Designing a minibinder against a bacterial quercetin 2,3-dioxygenase

The binder covers a patch of quercetin 2,3-dioxygenase formed by a helical region, short stretches of strand and several loops. The patch mixes hydrophobic side chains with acidic ones and exposed backbone. The 66-residue binder meets it with two helices and the loop that follows them. All structures and binding changes here come from computation, and none is measured in the lab.

Target sequence: MSKRYAKLGPGEGPNYDWENDHTFVKVSGQDTDGAYTLMEDNLKASFALGLHRHDTHAETFYFLEGAVDFYVDGDWHRCTPGTTMHVPPGVPHACRVADGAPARMLMIFQPSGFDGFLAELAKMTEADFADEAKMAELNARYDIVPMGPVPAHPEDRV

Starting binder: RRRDEEERERRRRRRERLRRFFQRRIERLREDGDPGNEELIDFLEFMIELLPKFPRAARDDDDEER

Co-folded model of the target and the binder:
């Protein structure tokens, strides 16, 4: 489309239906000339993402439905609809859905790049994913520094 | 409906193979006891958490039974 604007309704846009979430690109890095990527993430009941940081980009989350437990810089936060969570470069974070229930959020990545990371993951074979050097290179290319699994949550202790 | 369930089960088995692969690697690194392995262990633990992003059923490339 050659319009000077873009409109995407619910369920529209480039998307990947992963095992534990469904990601939609609502504003691409190409649309913003690299300034940011805006995504919608429909989190399934099993969603979790392990501990990591980004050294050169920031992330902002705005929560729409359900609740997400976010670990940020040593603290757990329950993020409910209307909450904003801004994660500057260098700050360790992880997350999971609260109480094993679905959630929905917006994600802004500044500068852009995360939509490229997802596009690369979508092309990976089992052999690619098992290739430690290849995955390390991919993470580095997209400014992802792994730091481990989802940290223990105080409410998980029995 | 049956075909969808069979495809989901095949994807689940492929993810479980990768999980076991990473877990065995972590176990050996921990048995080694070298403090220099901590970054690699963190990477592998993160990769385990990333396994749900392995969505493709590229059967010919991913099916070790073939």
């Amino acid at each position: 489309m050659s319009k000077r604007y873009a409109k995407l309704g619910p369920g529209e846009g480039p998307n990947y239906d992963w095992e534990n979430d469904h990601t939609f690109v609502k504003v691409s890095g190409q649309d913003t000339d690299g300034a940011y990527t805006l995504m919608e993430d429909n989190l399934k009941a099993s969603f979790a993402l392990g501990l990591h940081r980004h050294d050169t980009h920031a992330e902002t989350f705005y929560f729409l439905e359900g609740a997400v437990d976010f670990y940020v810089d040593g603290d757990w936060h329950r993020c409910t609809p209307g909450t904003t969570m801004h994660v500057p470069p260098g700050v360790p974070h992880a997350c999971r859905v609260a109480d094993g229930a679905p959630a929905r959020m917006l994600m802004i990545f500044q500068p852009s790049g995360f939509d490229g990371f997802l596009a690369e993951l979508a092309k990976m074979t089992e052999a690619d994913f098992a290739d430690e050097a290849k995955m390390a290179e991919l993470n580095a290319r997209y400014d992802i520094v792994p730091m481990g699994p989802v940290p223990a949550h105080p409410e998980d202790r029995v | 409906r049956r075909r969808d369930e069979e495809e989901r089960e095949r994807r689940r088995r492929r993810r479980e193979r990768l999980r076991r692969f990473f877990q065995r690697r972590i176990e050996r690194l921990r048995e080694d006891g070298d403090p220099g392995n901590e970054e690699l262990i963190d990477f592998l633990e993160f990769m385990i958490e990333l396994l749900p992003k392995f969505p493709r059923a590229a059967r010919d490339d991913d099916d070790e039974e073939r």

Each trial mutates the parent sequence, meaning the best design up to that point. Mutations are always in the binder and come in pairs, so the effect of either one can only be inferred.

Trial 1 combines L18V and L51A, and the predicted effect is strongly negative. Binder Leu18, on the first helix, lies against target Glu126, Phe129 and Ala130, whereas valine reaches only Glu126. On the second helix, alanine gives up the contact that binder Leu51 makes with Phe129. Uncovering this aromatic ring from two sides may explain the loss.

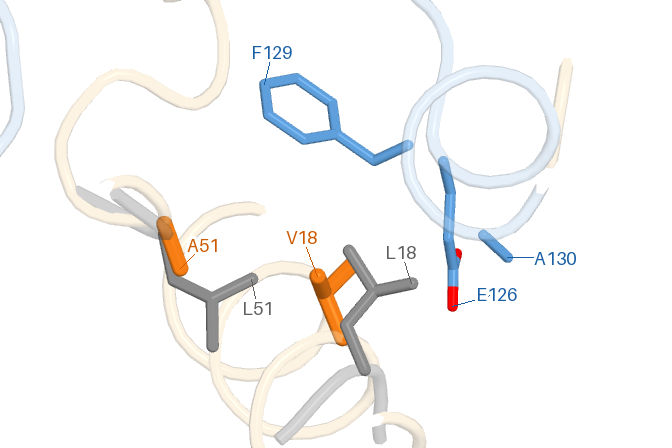
L18V and L51A beside target Glu126, Phe129 and Ala130, with old side chains in gray, new ones in orange and target residues in blue. These views use one predicted model apiece and draw its polar contacts as dashes; the text counts only contacts that most of the models share.

Trial 2, with F46M and R56Y, gives a poorer predicted binder. Binder Phe46, on the second helix, nestles among target Leu49, Gly50, Leu51, His52, Ile144 and Pro146. Methionine keeps only His52, Ile144 and Pro146, perhaps because a thin chain fills the site less well than a ring. In the binder's loop, Tyr56 adds contacts with target Tyr16, Asp17 and Trp18, but these do not rescue the pair.

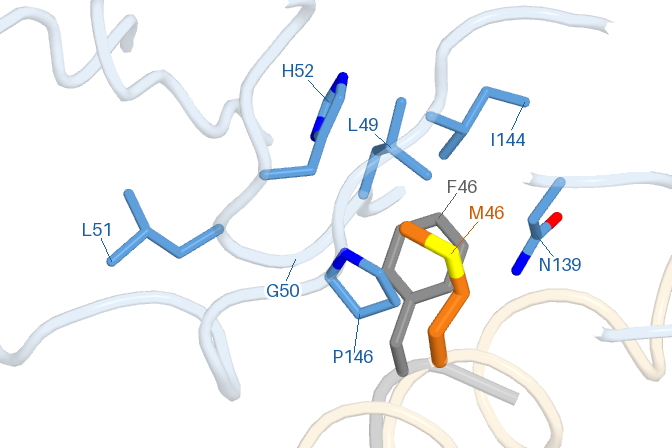
F46M among target Leu49, Gly50, Leu51, His52, Ile144 and Pro146.

In trial 3, E49V with F54M comes out ahead in the prediction. Binder Glu49, on the second helix, touches target Gly50 and Pro149, and valine adds Ala48 and Leu49. This largely nonpolar spot plausibly suits a compact hydrocarbon better than a carboxylate. In the loop, Met54 stays on target Glu126 and trades Thr125 for Phe129. Both mutations enter the parent sequence.

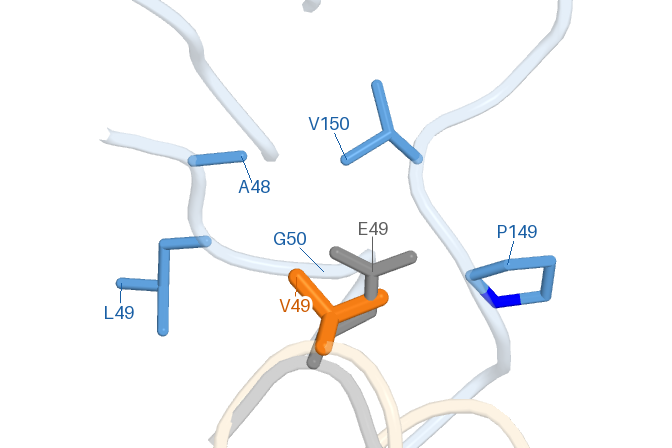
E49V beside target Ala48, Leu49, Gly50, Pro149 and Val150.

Trial 4 pairs L18V with F43A and is predicted to be tolerated. Binder Val18 touches target Glu126 in place of Ala130. On the second helix, binder Phe43 covers target Glu132, Met135, Ala136 and Pro146, and alanine retains only Pro146. New contacts from binder Phe21 and Phe22 to target Ala130 may compensate. The parent sequence stays as it is.

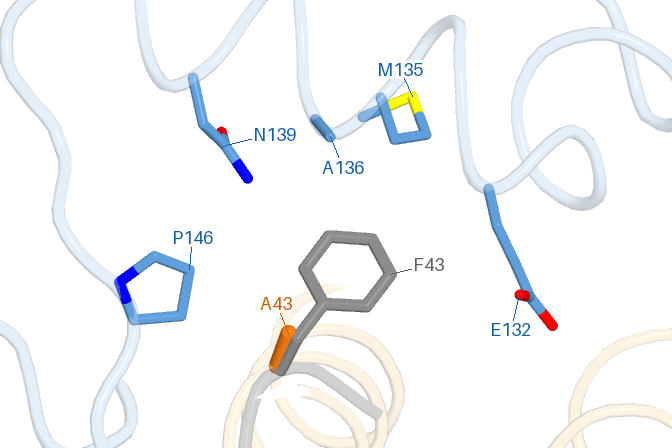
F43A facing target Glu132, Met135, Ala136 and Pro146.

The E45R and V49I of trial 5 are disfavored by the calculation. Binder Arg45, on the second helix, rests on target Gly148 and Pro149 just as glutamate does, and Ile49 has the same partners as valine. Binder Leu50 loses touch with target Phe129. The reversed charge or the added bulk could be responsible, but the contacts do not say which.

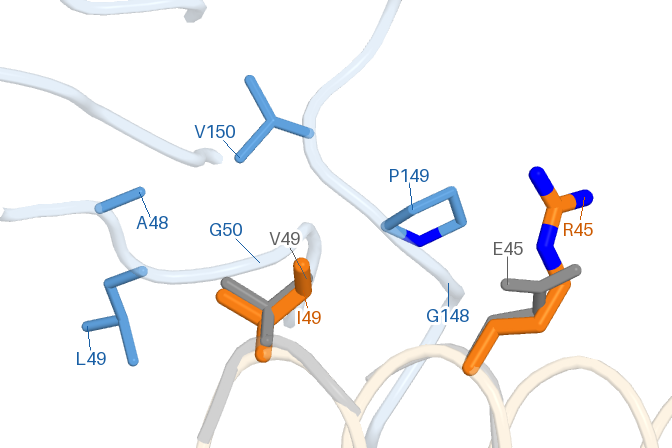
V49I and E45R near target Ala48, Leu49, Gly50, Gly148 and Pro149.

Trial 6 introduces V49T and M54I, with no appreciable predicted effect, and neither is kept. Binder Thr49 loses target Ala48 and Pro149 but hydrogen-bonds to the backbone of Gly50. Threonine is about the size of valine, and its polar bond may repay the lost packing. Binder Ile54 holds on to target Phe129 while leaving Glu126.

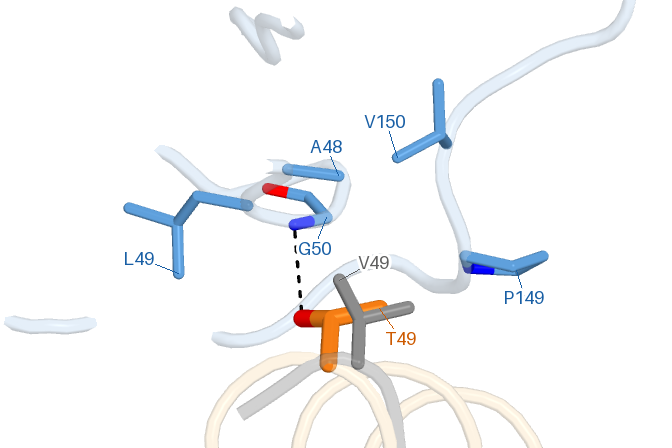
V49T beside target Ala48, Leu49, Gly50 and Pro149.

With L40F and F43M, trial 7 falls far behind in the prediction. Binder Leu40, on the second helix, only grazes target Glu132, and phenylalanine finds no stable partner. Met43 keeps the partners of Phe43, while binder Arg25 stops packing against Glu132. These small changes do not explain so large a loss, though the tolerance of alanine at position 43 casts some suspicion on L40F.

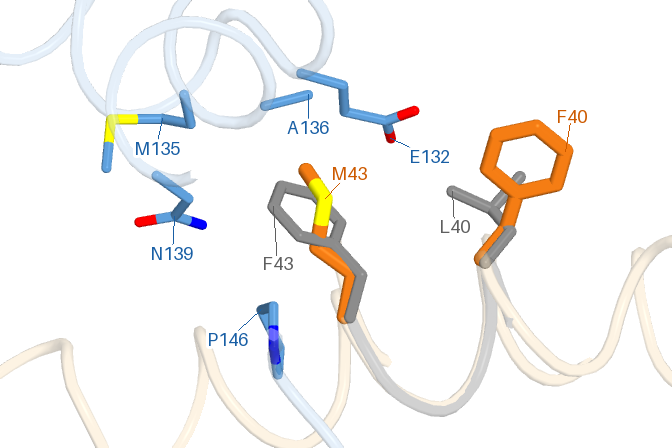
F43M and L40F near target Glu132, Met135, Ala136 and Pro146.

Trial 8 tests L18W and K53I, which are predicted to be very damaging. Binder Lys53, on the second helix, lays its chain against target Trp18 and Leu121 and forms a salt bridge with Asp21. Isoleucine, shorter and uncharged, keeps only Trp18. The new tryptophan touches target Glu126 and Ala130, and binder Asp42 loses its backbone hydrogen bond to target Gly148. The missing salt bridge is a plausible cause, as is the tryptophan's bulk.

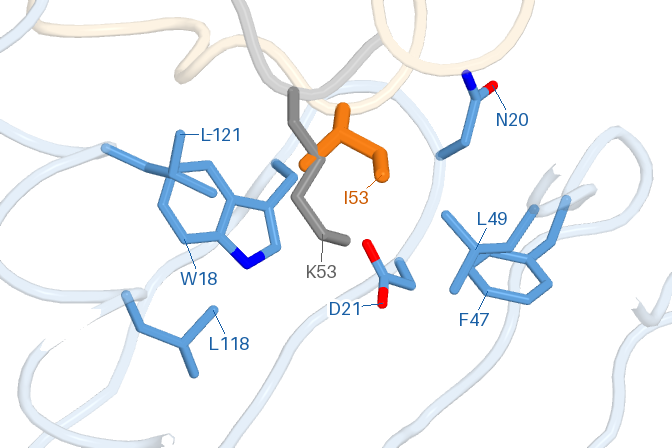
K53I near target Trp18, Asp21, Leu118 and Leu121.

Trial 9, D42E with L50F, comes out level in the prediction and is not carried forward. Both sites lie on the second helix. Binder Glu42 preserves the contact with target Met147 and the backbone bond to Gly148. Binder Phe50 reaches beyond target Phe129 to Leu49, Phe117 and Leu121, but binder Phe46 slips off target Ile144. There seems to be room for a ring here, without a net benefit.

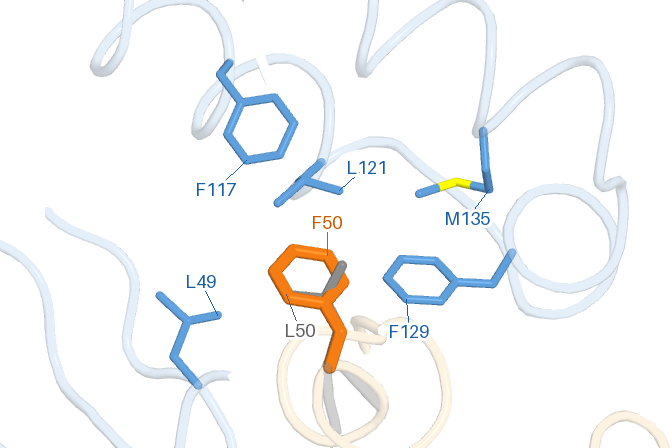
L50F among target Leu49, Phe117, Leu121 and Phe129.

Trial 10 brings F21K and L50M, and the result is a better predicted binder. On the first helix, binder Phe21 has no lasting target contact in the parent sequence, and lysine just brushes target Ala130. Binder Met50 sits against target Phe129 as leucine does. The contacts leave the gain unexplained, although a flexible methionine may fit the ring better and lysine may suit an exposed site near acidic residues. Both mutations join the parent sequence.

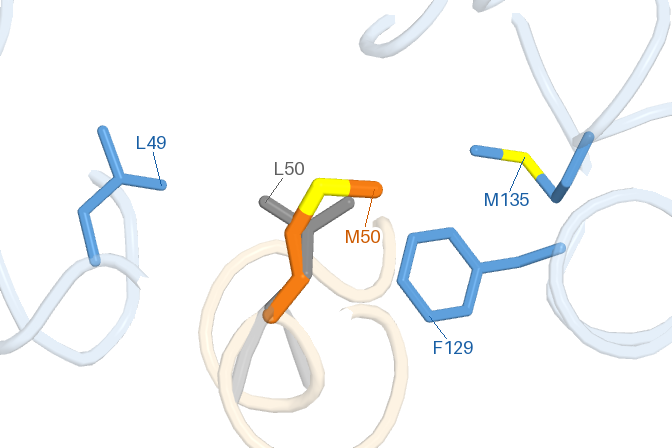
L50M beside target Leu49, Phe129 and Met135.

For trial 11, F46P with D60F, the predicted effect is severely negative. The variant cannot be placed on the target with confidence, so its contacts are unknown. Proline removes the well-packed ring of binder Phe46 and tends to break helices. It is the likelier cause, since binder Asp60, in the loop, has no regular target partner.

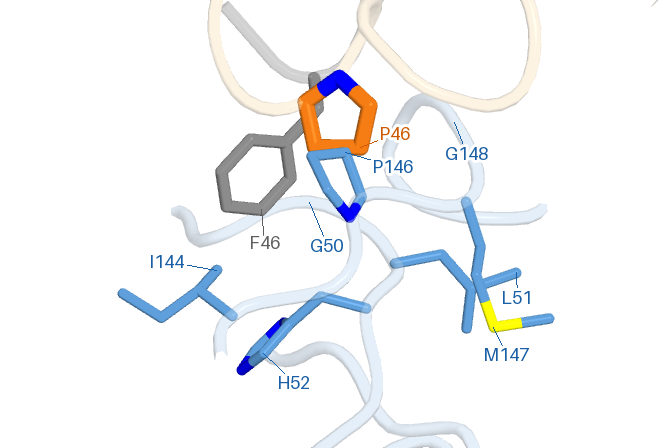
F46P laid onto the pose of the parent sequence, near target Gly50, Leu51, His52, Ile144 and Pro146.

Trial 12 combines L18V with R56K and is neutral in the calculation, leaving the parent sequence in place. Binder Val18 trades target Phe129 for Glu126 and keeps Ala130. Binder Arg56 has no consistent contact, whereas lysine forms a salt bridge and a backbone hydrogen bond with target Asp17. L18V has now been tolerated twice, which points to L51A in trial 1, although the parent sequence differed there.

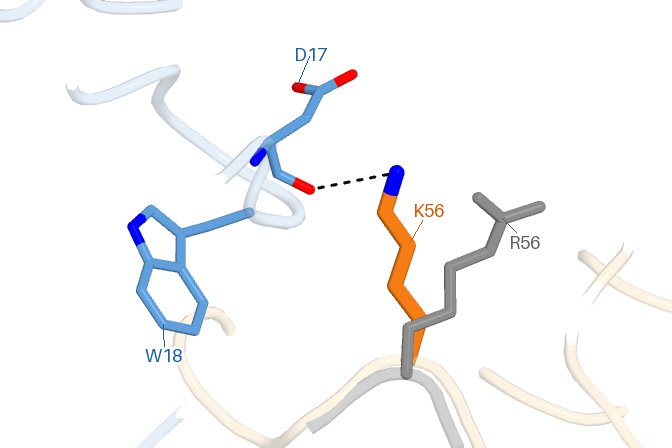
R56K beside target Asp17 and Trp18.

E45Q and A57D, in trial 13, are predicted to be tolerated and are not adopted. Binder Gln45 packs against target Gly148 and Pro149 like glutamate, suggesting that this contact needs no negative charge. In the loop, binder Ala57 has no steady partner, and aspartate brings a like charge near target Glu126 at no evident net cost.

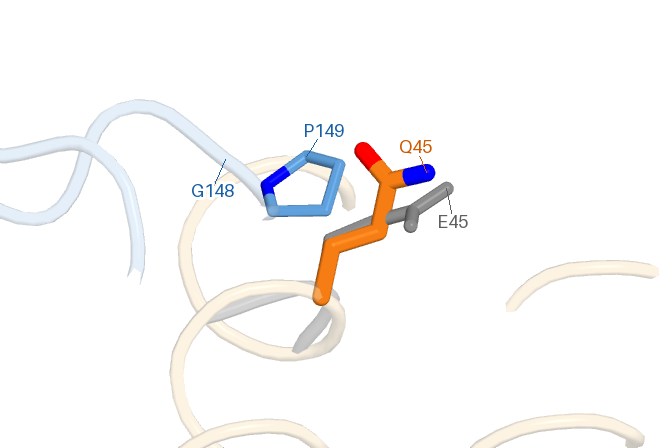
E45Q against target Gly148 and Pro149.

Trial 14 puts D42E together with R56K, and predicted binding hardly changes, so neither is kept. Binder Glu42 adds packing against target Gly148 and retains the hydrogen bond, which runs between backbones and so can survive a change of side chain. Binder Lys56 again bonds to the backbone of target Asp17, apparently to little advantage.

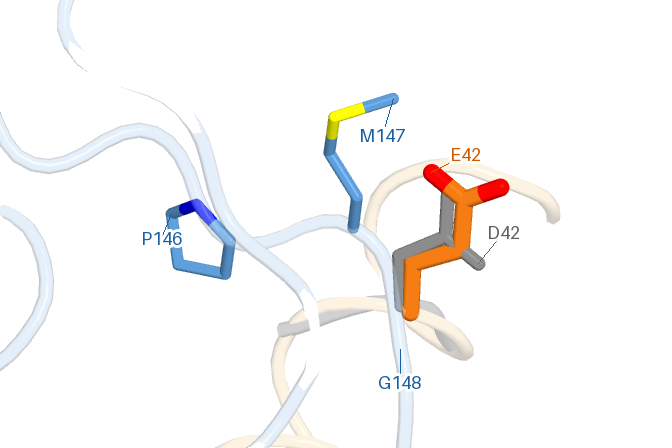
D42E beside target Pro146, Met147 and Gly148.

In trial 15, F46A with L51Q makes a much poorer predicted binder. No reliable model of the complex emerges. Alanine strips away the ring that binder Phe46 sets against target His52, Ile144 and their neighbors, while glutamine replaces a leucine that lightly touches target Phe129. Both remove hydrophobic bulk from the second helix, and either could contribute.

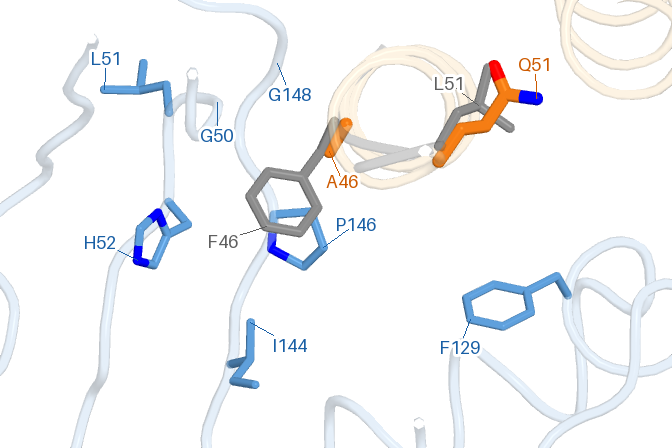
F46A and L51Q near target Gly50, Leu51, His52, Phe129, Ile144 and Pro146.

Trial 16, carrying L18M and F22D, comes out behind in the prediction. Binder Met18 keeps leucine's contacts with target Phe129 and Ala130. Binder Phe22, also on the first helix, skims target Ala130 and Glu132, and aspartate holds neither. Binder Arg25 and Leu44 also stop packing against Glu132, so a new negative charge near that glutamate may be the problem.

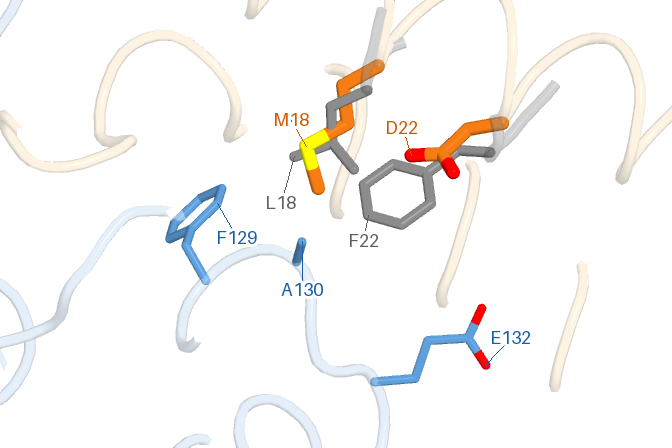
L18M and F22D near target Phe129, Ala130 and Glu132.

The calculation strongly disfavors trial 17, R15N with P52K. Binder Arg15, on the first helix, packs against target Glu19 and forms a salt bridge with it, whereas asparagine offers only a hydrogen bond. On the second helix, Lys52 keeps proline's contacts with target Glu19 and Asn20, including the backbone bond to Glu19. The lost charge pair may matter, as may the loss of proline's rigidity.

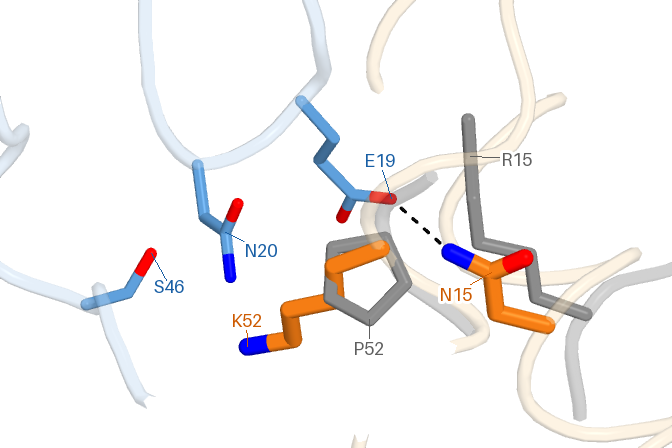
P52K and R15N near target Glu19 and Asn20.

Trial 18 makes F43I and K53L, and the pair is predicted to be highly damaging. Binder Ile43 reaches only target Pro146, as the tolerated alanine did. Binder Leu53 still touches target Trp18 and Leu121 but cannot pair with Asp21, and binder Leu18 and Met50 both leave target Phe129. As in trial 8, a large loss accompanies removal of the lysine, which suggests that its charge matters.

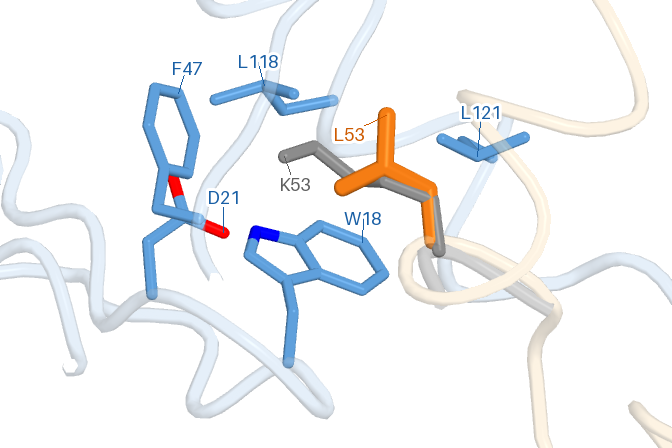
K53L near target Trp18, Asp21, Leu118 and Leu121.

The best design overall is that of trial 10, which carries F21K, E49V, L50M and F54M. It is a better predicted binder than the starting design, and its interface is modelled with confidence.

Final binder: RRRDEEERERRRRRRERLRRKFQRRIERLREDGDPGNEELIDFLEFMIVMLPKMPRAARDDDDEER

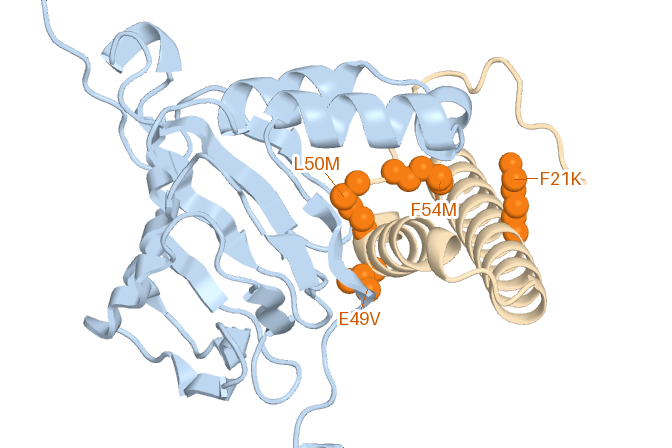
The whole final complex, with the target in pale blue, the binder in pale orange and the side chains that differ from the start as orange spheres.

Although no mutation is tested alone, the predictions favor an interface centered on the binder's second helix. They favor phenylalanine at binder position 46, against target Leu49 to His52, Ile144 and Pro146, and a compact valine or threonine at position 49, beside target Gly50. Around target Phe129 they favor hydrophobic cover, with methionine at binder positions 50 and 54 and leucine retained at 51. They also favor positive partners for the target's acids: binder Lys53 for Asp21 and binder Arg15 for Glu19.

Valine at binder position 18, alanine at 43 and conservative changes at 42, 45 and 56 appear tolerated, and an extra contact does not by itself improve the prediction. The changes to avoid, on the same computed evidence, are replacing Phe46, shrinking Leu51 or making it polar, removing the charge of Lys53 or Arg15, and placing an acid at binder position 22. Phenylalanine at binder position 40 and the combination of Arg45 with Ile49 are also suspect, for reasons the contacts leave open.